# Side-chain replacements in a minibinder against ribosomal protein bS20

Target, small ribosomal subunit protein bS20 of Pseudarthrobacter chlorophenolicus: MANIKSQKKRILTNEKARLRNNAVKSELRTAIRAVNTAVESADKDAAATALVSASRKLDKAVSKGVLHKNNAANRKSAISKKVNAL

Starting minibinder, 91 residues: SDEEDRIQKQILKNAQNIIDNAHARGEREVDDVEADVIRRLRESGDSSGKATAKAIRIGDRAFDKAQARIEKIAEKAIDNLEKQLEKLYAQ

Co-folded model of the target and the binder:
Amino acid sequence: MANIKSQKKRILTNEKARLRNNAVKSELRTAIRAVNTAVESADKDAAATALVSASRKLDKAVSKGVLHKNNAANRKSAISKKVNAL
Amino acid sequence: SDEEDRIQKQILKNAQNIIDNAHARGEREVDDVEADVIRRLRESGDSSGKATAKAIRIGDRAFDKAQARIEKIAEKAIDNLEKQLEKLYAQ
Repeated sequence: MANIKSQKKRILTNEKARLRNNAVKSELRTAIRAVNTAVESADKDAAATALVSASRKLDKAVSKGVLHKNNAANRKSAISKKVNAL
Repeated sequence: SDEEDRIQKQILKNAQNIIDNAHARGEREVDDVEADVIRRLRESGDSSGKATAKAIRIGDRAFDKAQARIEKIAEKAIDNLEKQLEKLYAQ
């Protein structure tokens, strides 16, 4: 049976980690949104530039341990296909 | 005791539910803002860098707001959890 201090620490630690991960995910959302916006506008040059930036940020999130490698690969593939279809 | 163990589990579960609900609400609010911003850009046809930057800023502000509210709710839920557990074991 864990004491009060240990139980509070566990919830607090988990919440701090979740909030930190949310901030990294927000940066990814912003980068992916820039790709999707450029694709919606049919702007090939903007879409290609945004794709490079989003791909780099996805790779960094994997190295930081925020995303699994397979998740990042799937997201990169999805946005690459959208850009390539322009 | 078994009764204290059951009450402790309920107190912990309630705090976690409050925190989880705050995250779910924040996600919905940010998703709604971003969907609205994307819809407005699509309707305008404006792909300029200024329009894109404005859309990003609106989404970022909504995210920051939601994160701040979640942090406040989580801190209060954890403080209340601590008080409830102290009361339980102070008999």

The site is a helical stretch of the target from Ile4 to Ser41. The binder's first helix supplies mostly polar contacts, including salt bridges to target Arg18, Arg29, Arg33 and Glu40. Its second helix lies against nonpolar target residues such as Ile4, Leu12 and Leu19 and adds hydrogen bonds further along.

All structures, and all judgments of stronger or weaker binding, are computed rather than measured. Each trial makes replacements in the best binder so far, called the reference.

Trial 1. His23Arg replaces a first-helix histidine that hydrogen-bonds to target Glu15, Arg18 and Asn22 and rests against the first two. Predicted binding deteriorates, and the starting design remains the reference. The variant cannot be placed reliably, so its contacts are unknown. A long cation plausibly fits poorly next to target Arg18.

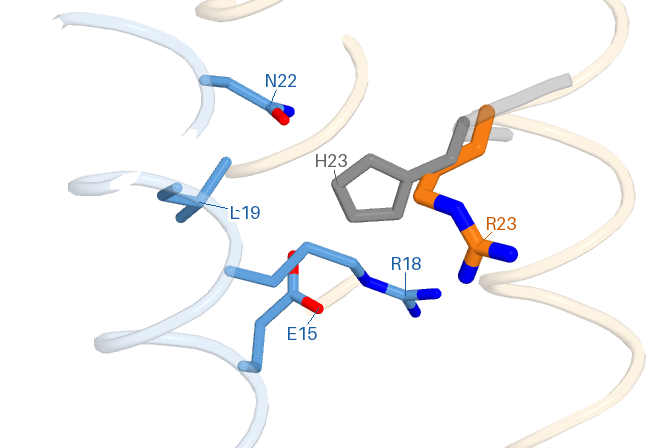
His23Arg laid onto the reference pose, with the old side chain gray, the new one orange and target Glu15, Arg18, Leu19 and Asn22 blue. The close-ups each come from a single predicted structure, whose polar contacts are dashed; the text follows the consensus of the predictions, so the two can differ.

Trial 2. Asp5Leu changes a residue early in the first helix that only grazes target Met1. In the prediction, this mutant looks like a large improvement, and it becomes the reference. The leucine merely brushes target Ala2, but binder Ile19, Val30 and Ile38 gain contacts with target Glu15, Arg29 and Asn36, respectively, while binder Phe63 loses target Ala23. The local contacts do not explain the gain; leucine may favor the helix and help it settle along the site.

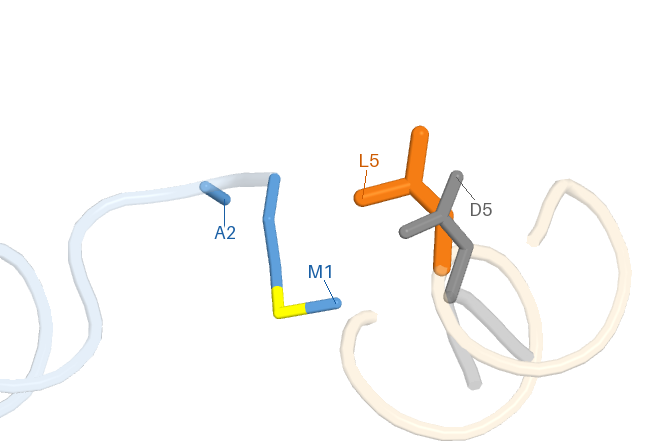
Asp5Leu with target Met1 and Ala2.

Trial 3. Val30Trp enlarges a first-helix residue lying against target Arg29. Carrying it, the design is expected to bind far more weakly than the reference. Tryptophan still meets that arginine, but binder Ile19 loses target Glu15, and binder Ile38 loses target Asn36 and Thr37. Losses on both sides suggest that the bulky ring props the helix away.

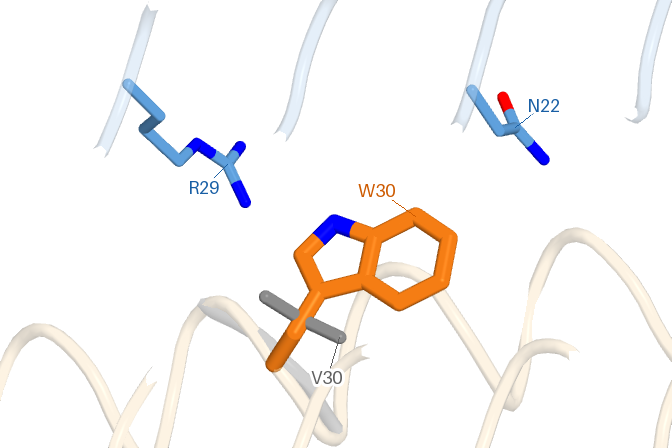
Val30Trp with target Asn22 and Arg29, the reference binder laid onto the new pose.

Trial 4. Ser47Lys alters a loop residue touching target Ser41, and Gly59Tyr a second-helix residue just within reach of target Arg33. Together they greatly weaken predicted binding. No dependable pose emerges. Tyrosine may lack room where glycine sat, or lysine may be unwelcome on this basic target, but the effects cannot be separated.

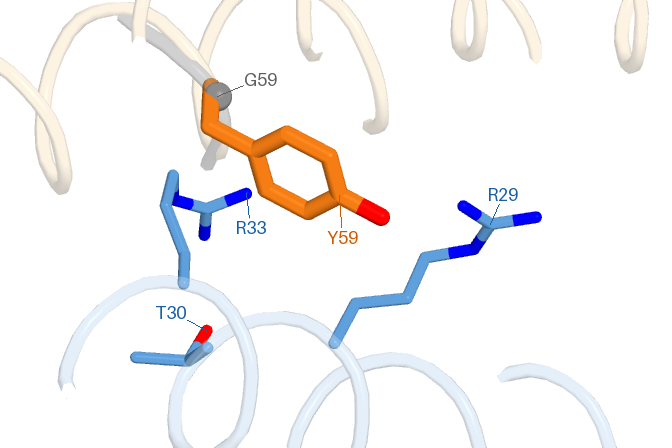
Gly59Tyr laid onto the reference pose, with target Arg29, Thr30 and Arg33.

Trial 5. His23Asn substitutes a small amide for the ring that bonds to target Glu15, Arg18 and Asn22. Computed binding deteriorates sharply, and the binder's placement becomes uncertain. Asparagine can also donate and accept hydrogen bonds, so histidine's reach and flat packing surface probably matter in addition to its polarity.

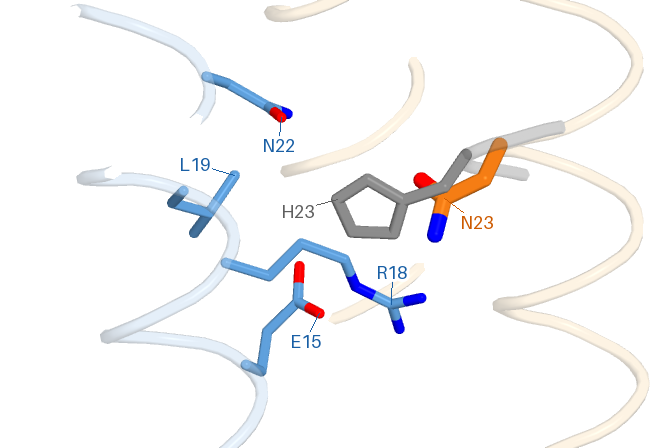
His23Asn laid onto the reference pose, with target Glu15, Arg18, Leu19 and Asn22.

Trial 6. Gln67Tyr replaces a second-helix glutamine that hydrogen-bonds to target Asn22 and the backbone of target Leu19. As modelled, the mutant looks like a long step backward. Tyrosine leans on that asparagine but makes neither bond. Binder Gln8 and Leu12 pick up target Ile4, while packing against target Ile11, Glu15 and Arg29 diminishes. Aromatic contact apparently cannot make up for the amide's hydrogen bonds.

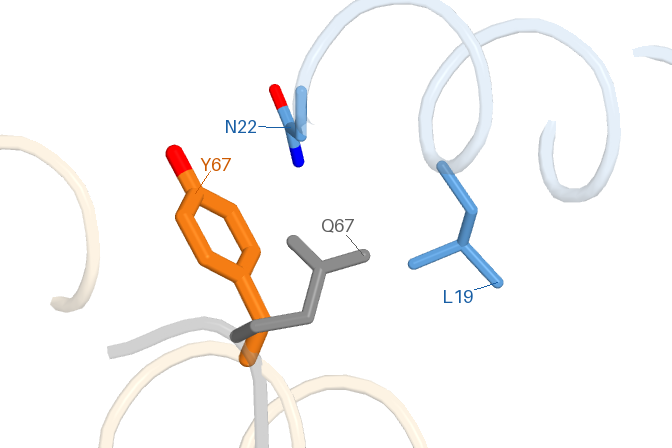
Gln67Tyr with target Leu19 and Asn22.

Trial 7. Asp31Ser changes a first-helix aspartate that forms a salt bridge with target Arg29. With serine here, the design is predicted to be a much weaker binder than the reference. No trustworthy arrangement of the complex results. Because the replacement is made alone and removes a charge, it suggests that this ion pair helps anchor the helix.

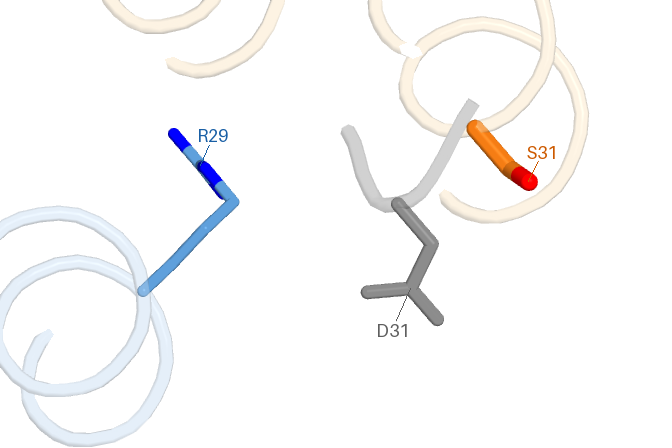
Asp31Ser with target Arg29.

Trial 8. His23Asp changes the partner of target Glu15, Arg18 and Asn22, while Glu34Asp shortens a first-helix acid paired with target Arg29 and Arg33. The combination severely weakens modelled binding and leaves the pose unresolved. At position 23, aspartate may repel target Glu15; at 34, it may fall short of the arginines. The earlier histidine replacements suggest that the first change could suffice.

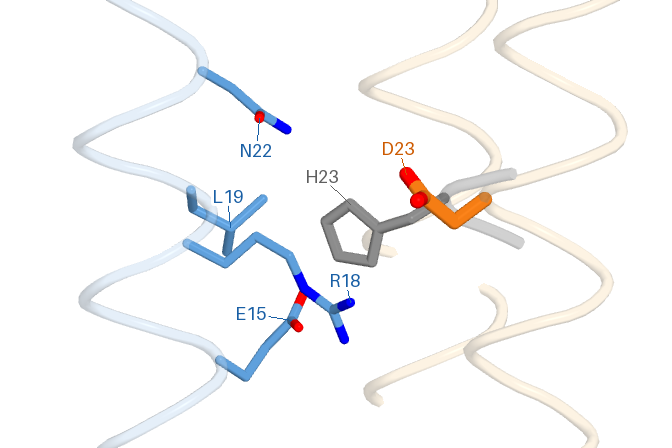
His23Asp laid onto the reference pose, with target Glu15, Arg18, Leu19 and Asn22.

Trial 9. Gln8Tyr and Leu41Ala both lie in the first helix, where the glutamine hydrogen-bonds to target Gln7 and the leucine contacts target Thr37. Predicted binding deteriorates. Tyrosine keeps the bond and packs against target Met1 and Gln7, and alanine still reaches target Thr37. Binder Thr52, Ala55 and Gln67 gain packing, whereas binder Ile38 loses target Thr37 and binder Ser47 loses target Ser41. Reduced bulk at position 41 may be the cost, although neither replacement is tested alone.

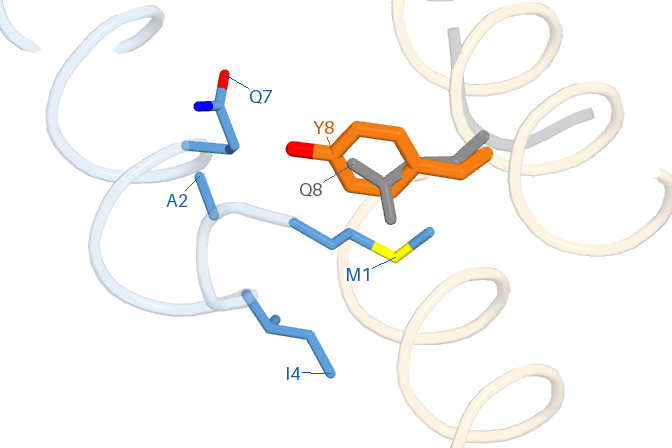
Gln8Tyr with target Met1, Ala2, Ile4 and Gln7.

Trial 10. Leu5Ile and Leu41Arg replace leucines that respectively skim target Ala2 and rest on target Thr37. Computationally, the mutant looks like a major setback. Its position on the target is too uncertain to assign contacts. Isoleucine favors helices less than leucine does, and arginine puts a charge at a packing position; either could contribute.

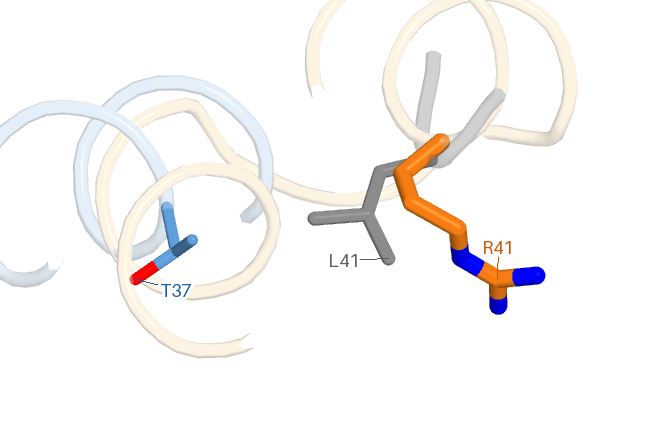
Leu41Arg laid onto the reference pose, with target Thr37.

Trial 11. Ile38Leu moves the branch point of a first-helix side chain nestled against target Asn36, Thr37 and Glu40. Carrying it, the binder is expected to be far weaker than the reference. Leucine keeps only a glancing contact with target Glu40. Binder Leu41, Arg42 and Ile56 also lose packing, though binder Phe63 regains target Ala23. Side-chain shape seems to matter here even when size and hydrophobicity are preserved.

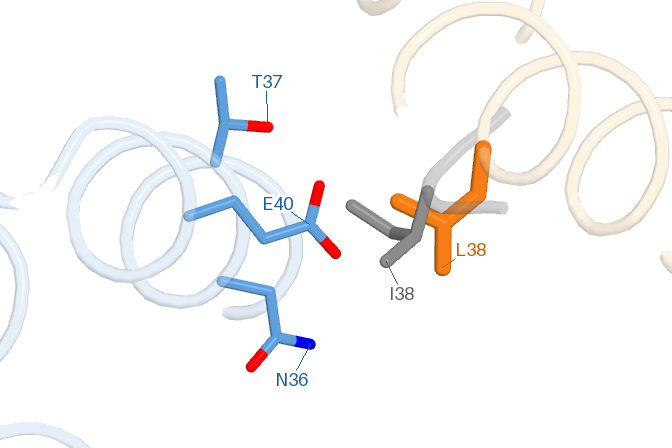
Ile38Leu with target Asn36, Thr37 and Glu40.

Trial 12. Leu41Phe changes the neighbor of target Thr37, and Tyr89Ile a residue late in the second helix that contacts target Ile4. The pair greatly strengthens predicted binding and joins Asp5Leu in the new reference. Phenylalanine spans target Thr37 and Glu40, while the isoleucine has no persistent partner. Binder Gln8, Leu12 and Ile56 gain target Ile4, Ile11 and Arg33, respectively; binder Glu34 gives up target Arg29, and binder Ile38 gives up target Thr37. The ring's broader coverage is a plausible cause, but the trial does not isolate it.

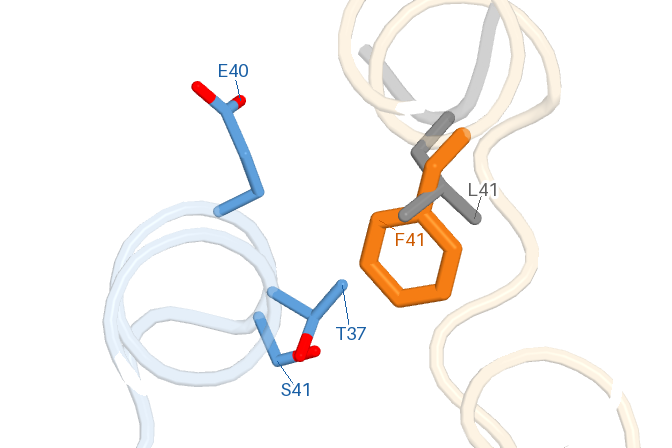
Leu41Phe with target Thr37, Glu40 and Ser41.

Trial 13. Phe63Trp enlarges a second-helix ring seated on target Asn22 and Ser26. Computed binding deteriorates. Tryptophan extends to target Lys25 and Arg29, which also gain salt bridges from binder Glu27 and Glu34. However, binder Gln67 loses its bond to the target Leu19 backbone, and binder Ile56 its packing against target Arg33. The larger ring may disturb interactions worth more than those it adds.

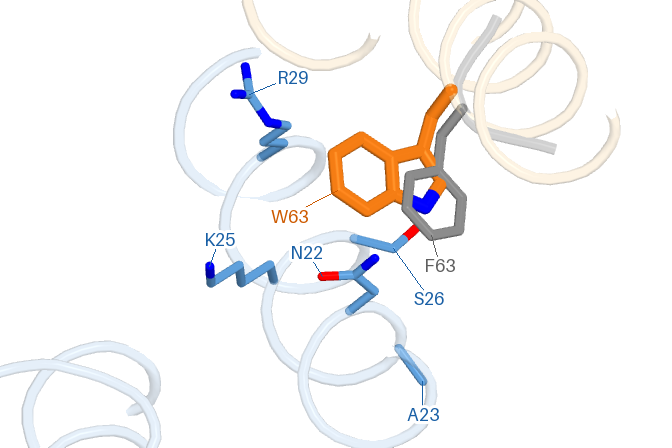
Phe63Trp with target Asn22, Ala23, Lys25, Ser26 and Arg29.

Trial 14. Leu81Gln puts a polar group at a second-helix position in marginal contact with target Lys8 and Ile11. In the model, this looks like a large step backward. Glutamine keeps the same faint contacts, and binder Glu34 recovers its salt bridge to target Arg29, so the interface does not explain the result. The leucine may instead support the binder's own fold.

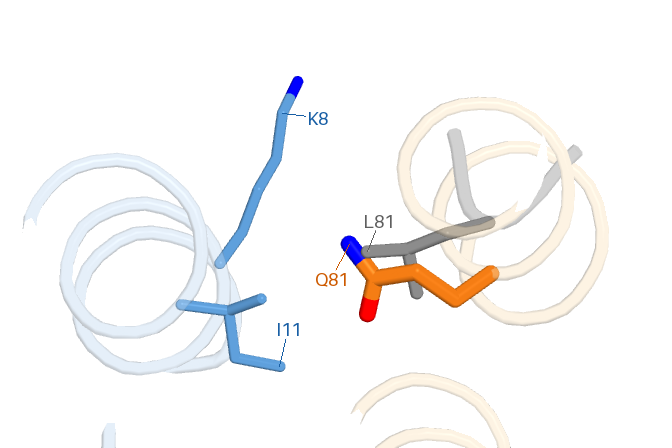
Leu81Gln with target Lys8 and Ile11.

Trial 15. His23Ile makes the partner of target Glu15, Arg18 and Asn22 nonpolar. It comes with Ile56Thr, at a second-helix residue that lies against target Arg33 and Ala34 and shares a backbone hydrogen bond with the former. Carrying both, the design is predicted to bind much more weakly than the reference, and no credible pose is found. Isoleucine cannot supply histidine's hydrogen bonds, and threonine offers less nonpolar surface, so both may contribute.

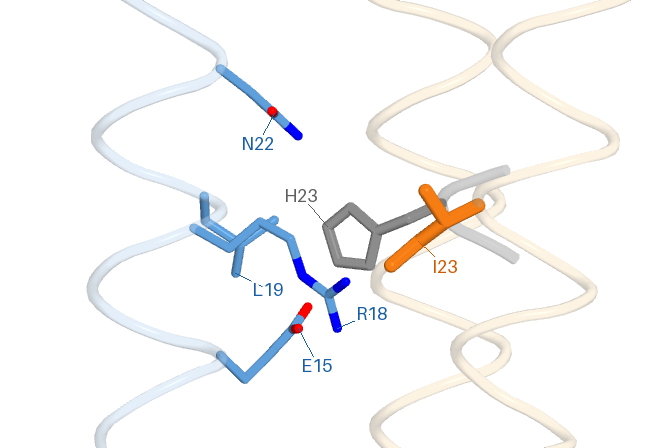
His23Ile laid onto the reference pose, with target Glu15, Arg18, Leu19 and Asn22.

Trial 16. Gln16Arg changes a first-helix residue lightly touching target Ile11 and Arg18, and Asp31Ser replaces the acid paired with target Arg29. Together they greatly weaken computed binding. The binder adopts a different pose, in which the new arginine forms a salt bridge with target Glu15 but crowds the like charge of target Arg18, and the serine only grazes target Arg33. Given trial 7, the missing aspartate could account for much of the loss.

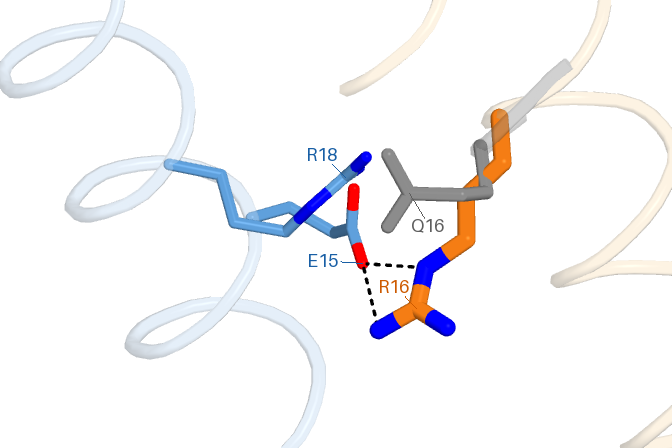
Gln16Arg with target Glu15 and Arg18, the reference binder laid onto the new pose.

The best design overall comes from trial 12 and carries Asp5Leu, Leu41Phe and Tyr89Ile. Its interface is modelled with confidence, and its predicted binding is far better than that of the starting design.

Final sequence: SDEELRIQKQILKNAQNIIDNAHARGEREVDDVEADVIRRFRESGDSSGKATAKAIRIGDRAFDKAQARIEKIAEKAIDNLEKQLEKLIAQ

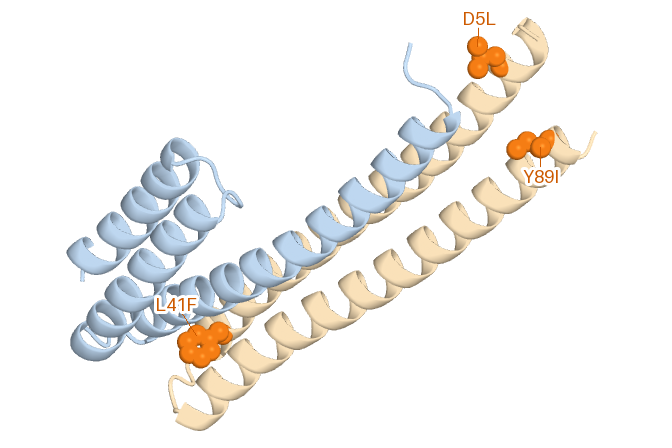
The final complex, with the target pale blue, the binder pale orange and the side chains that differ from the start as orange spheres.

Against this target, the predictions favor a closely matched polar center. Binder His23 bonds to target Glu15, Arg18 and Asn22, binder Asp31 pairs with target Arg29, and the amide of binder Gln67 bonds to target Leu19 and Asn22. Acids at binder positions 20, 34 and 60 meet target Arg18 or Arg33, although none is tested alone.

Around this center, the predictions favor nonpolar binder residues of particular shapes: isoleucine at 38, phenylalanine at 63, and phenylalanine at 41 in combination with isoleucine at 89. Leucine is preferred to aspartate at 5 and to glutamine at 81, despite little direct contact in those trials. The changes to avoid are replacing the histidine, removing the charge at 31, and adding aromatic bulk at 30, 63 or 67, where larger rings come at the expense of contacts already in place.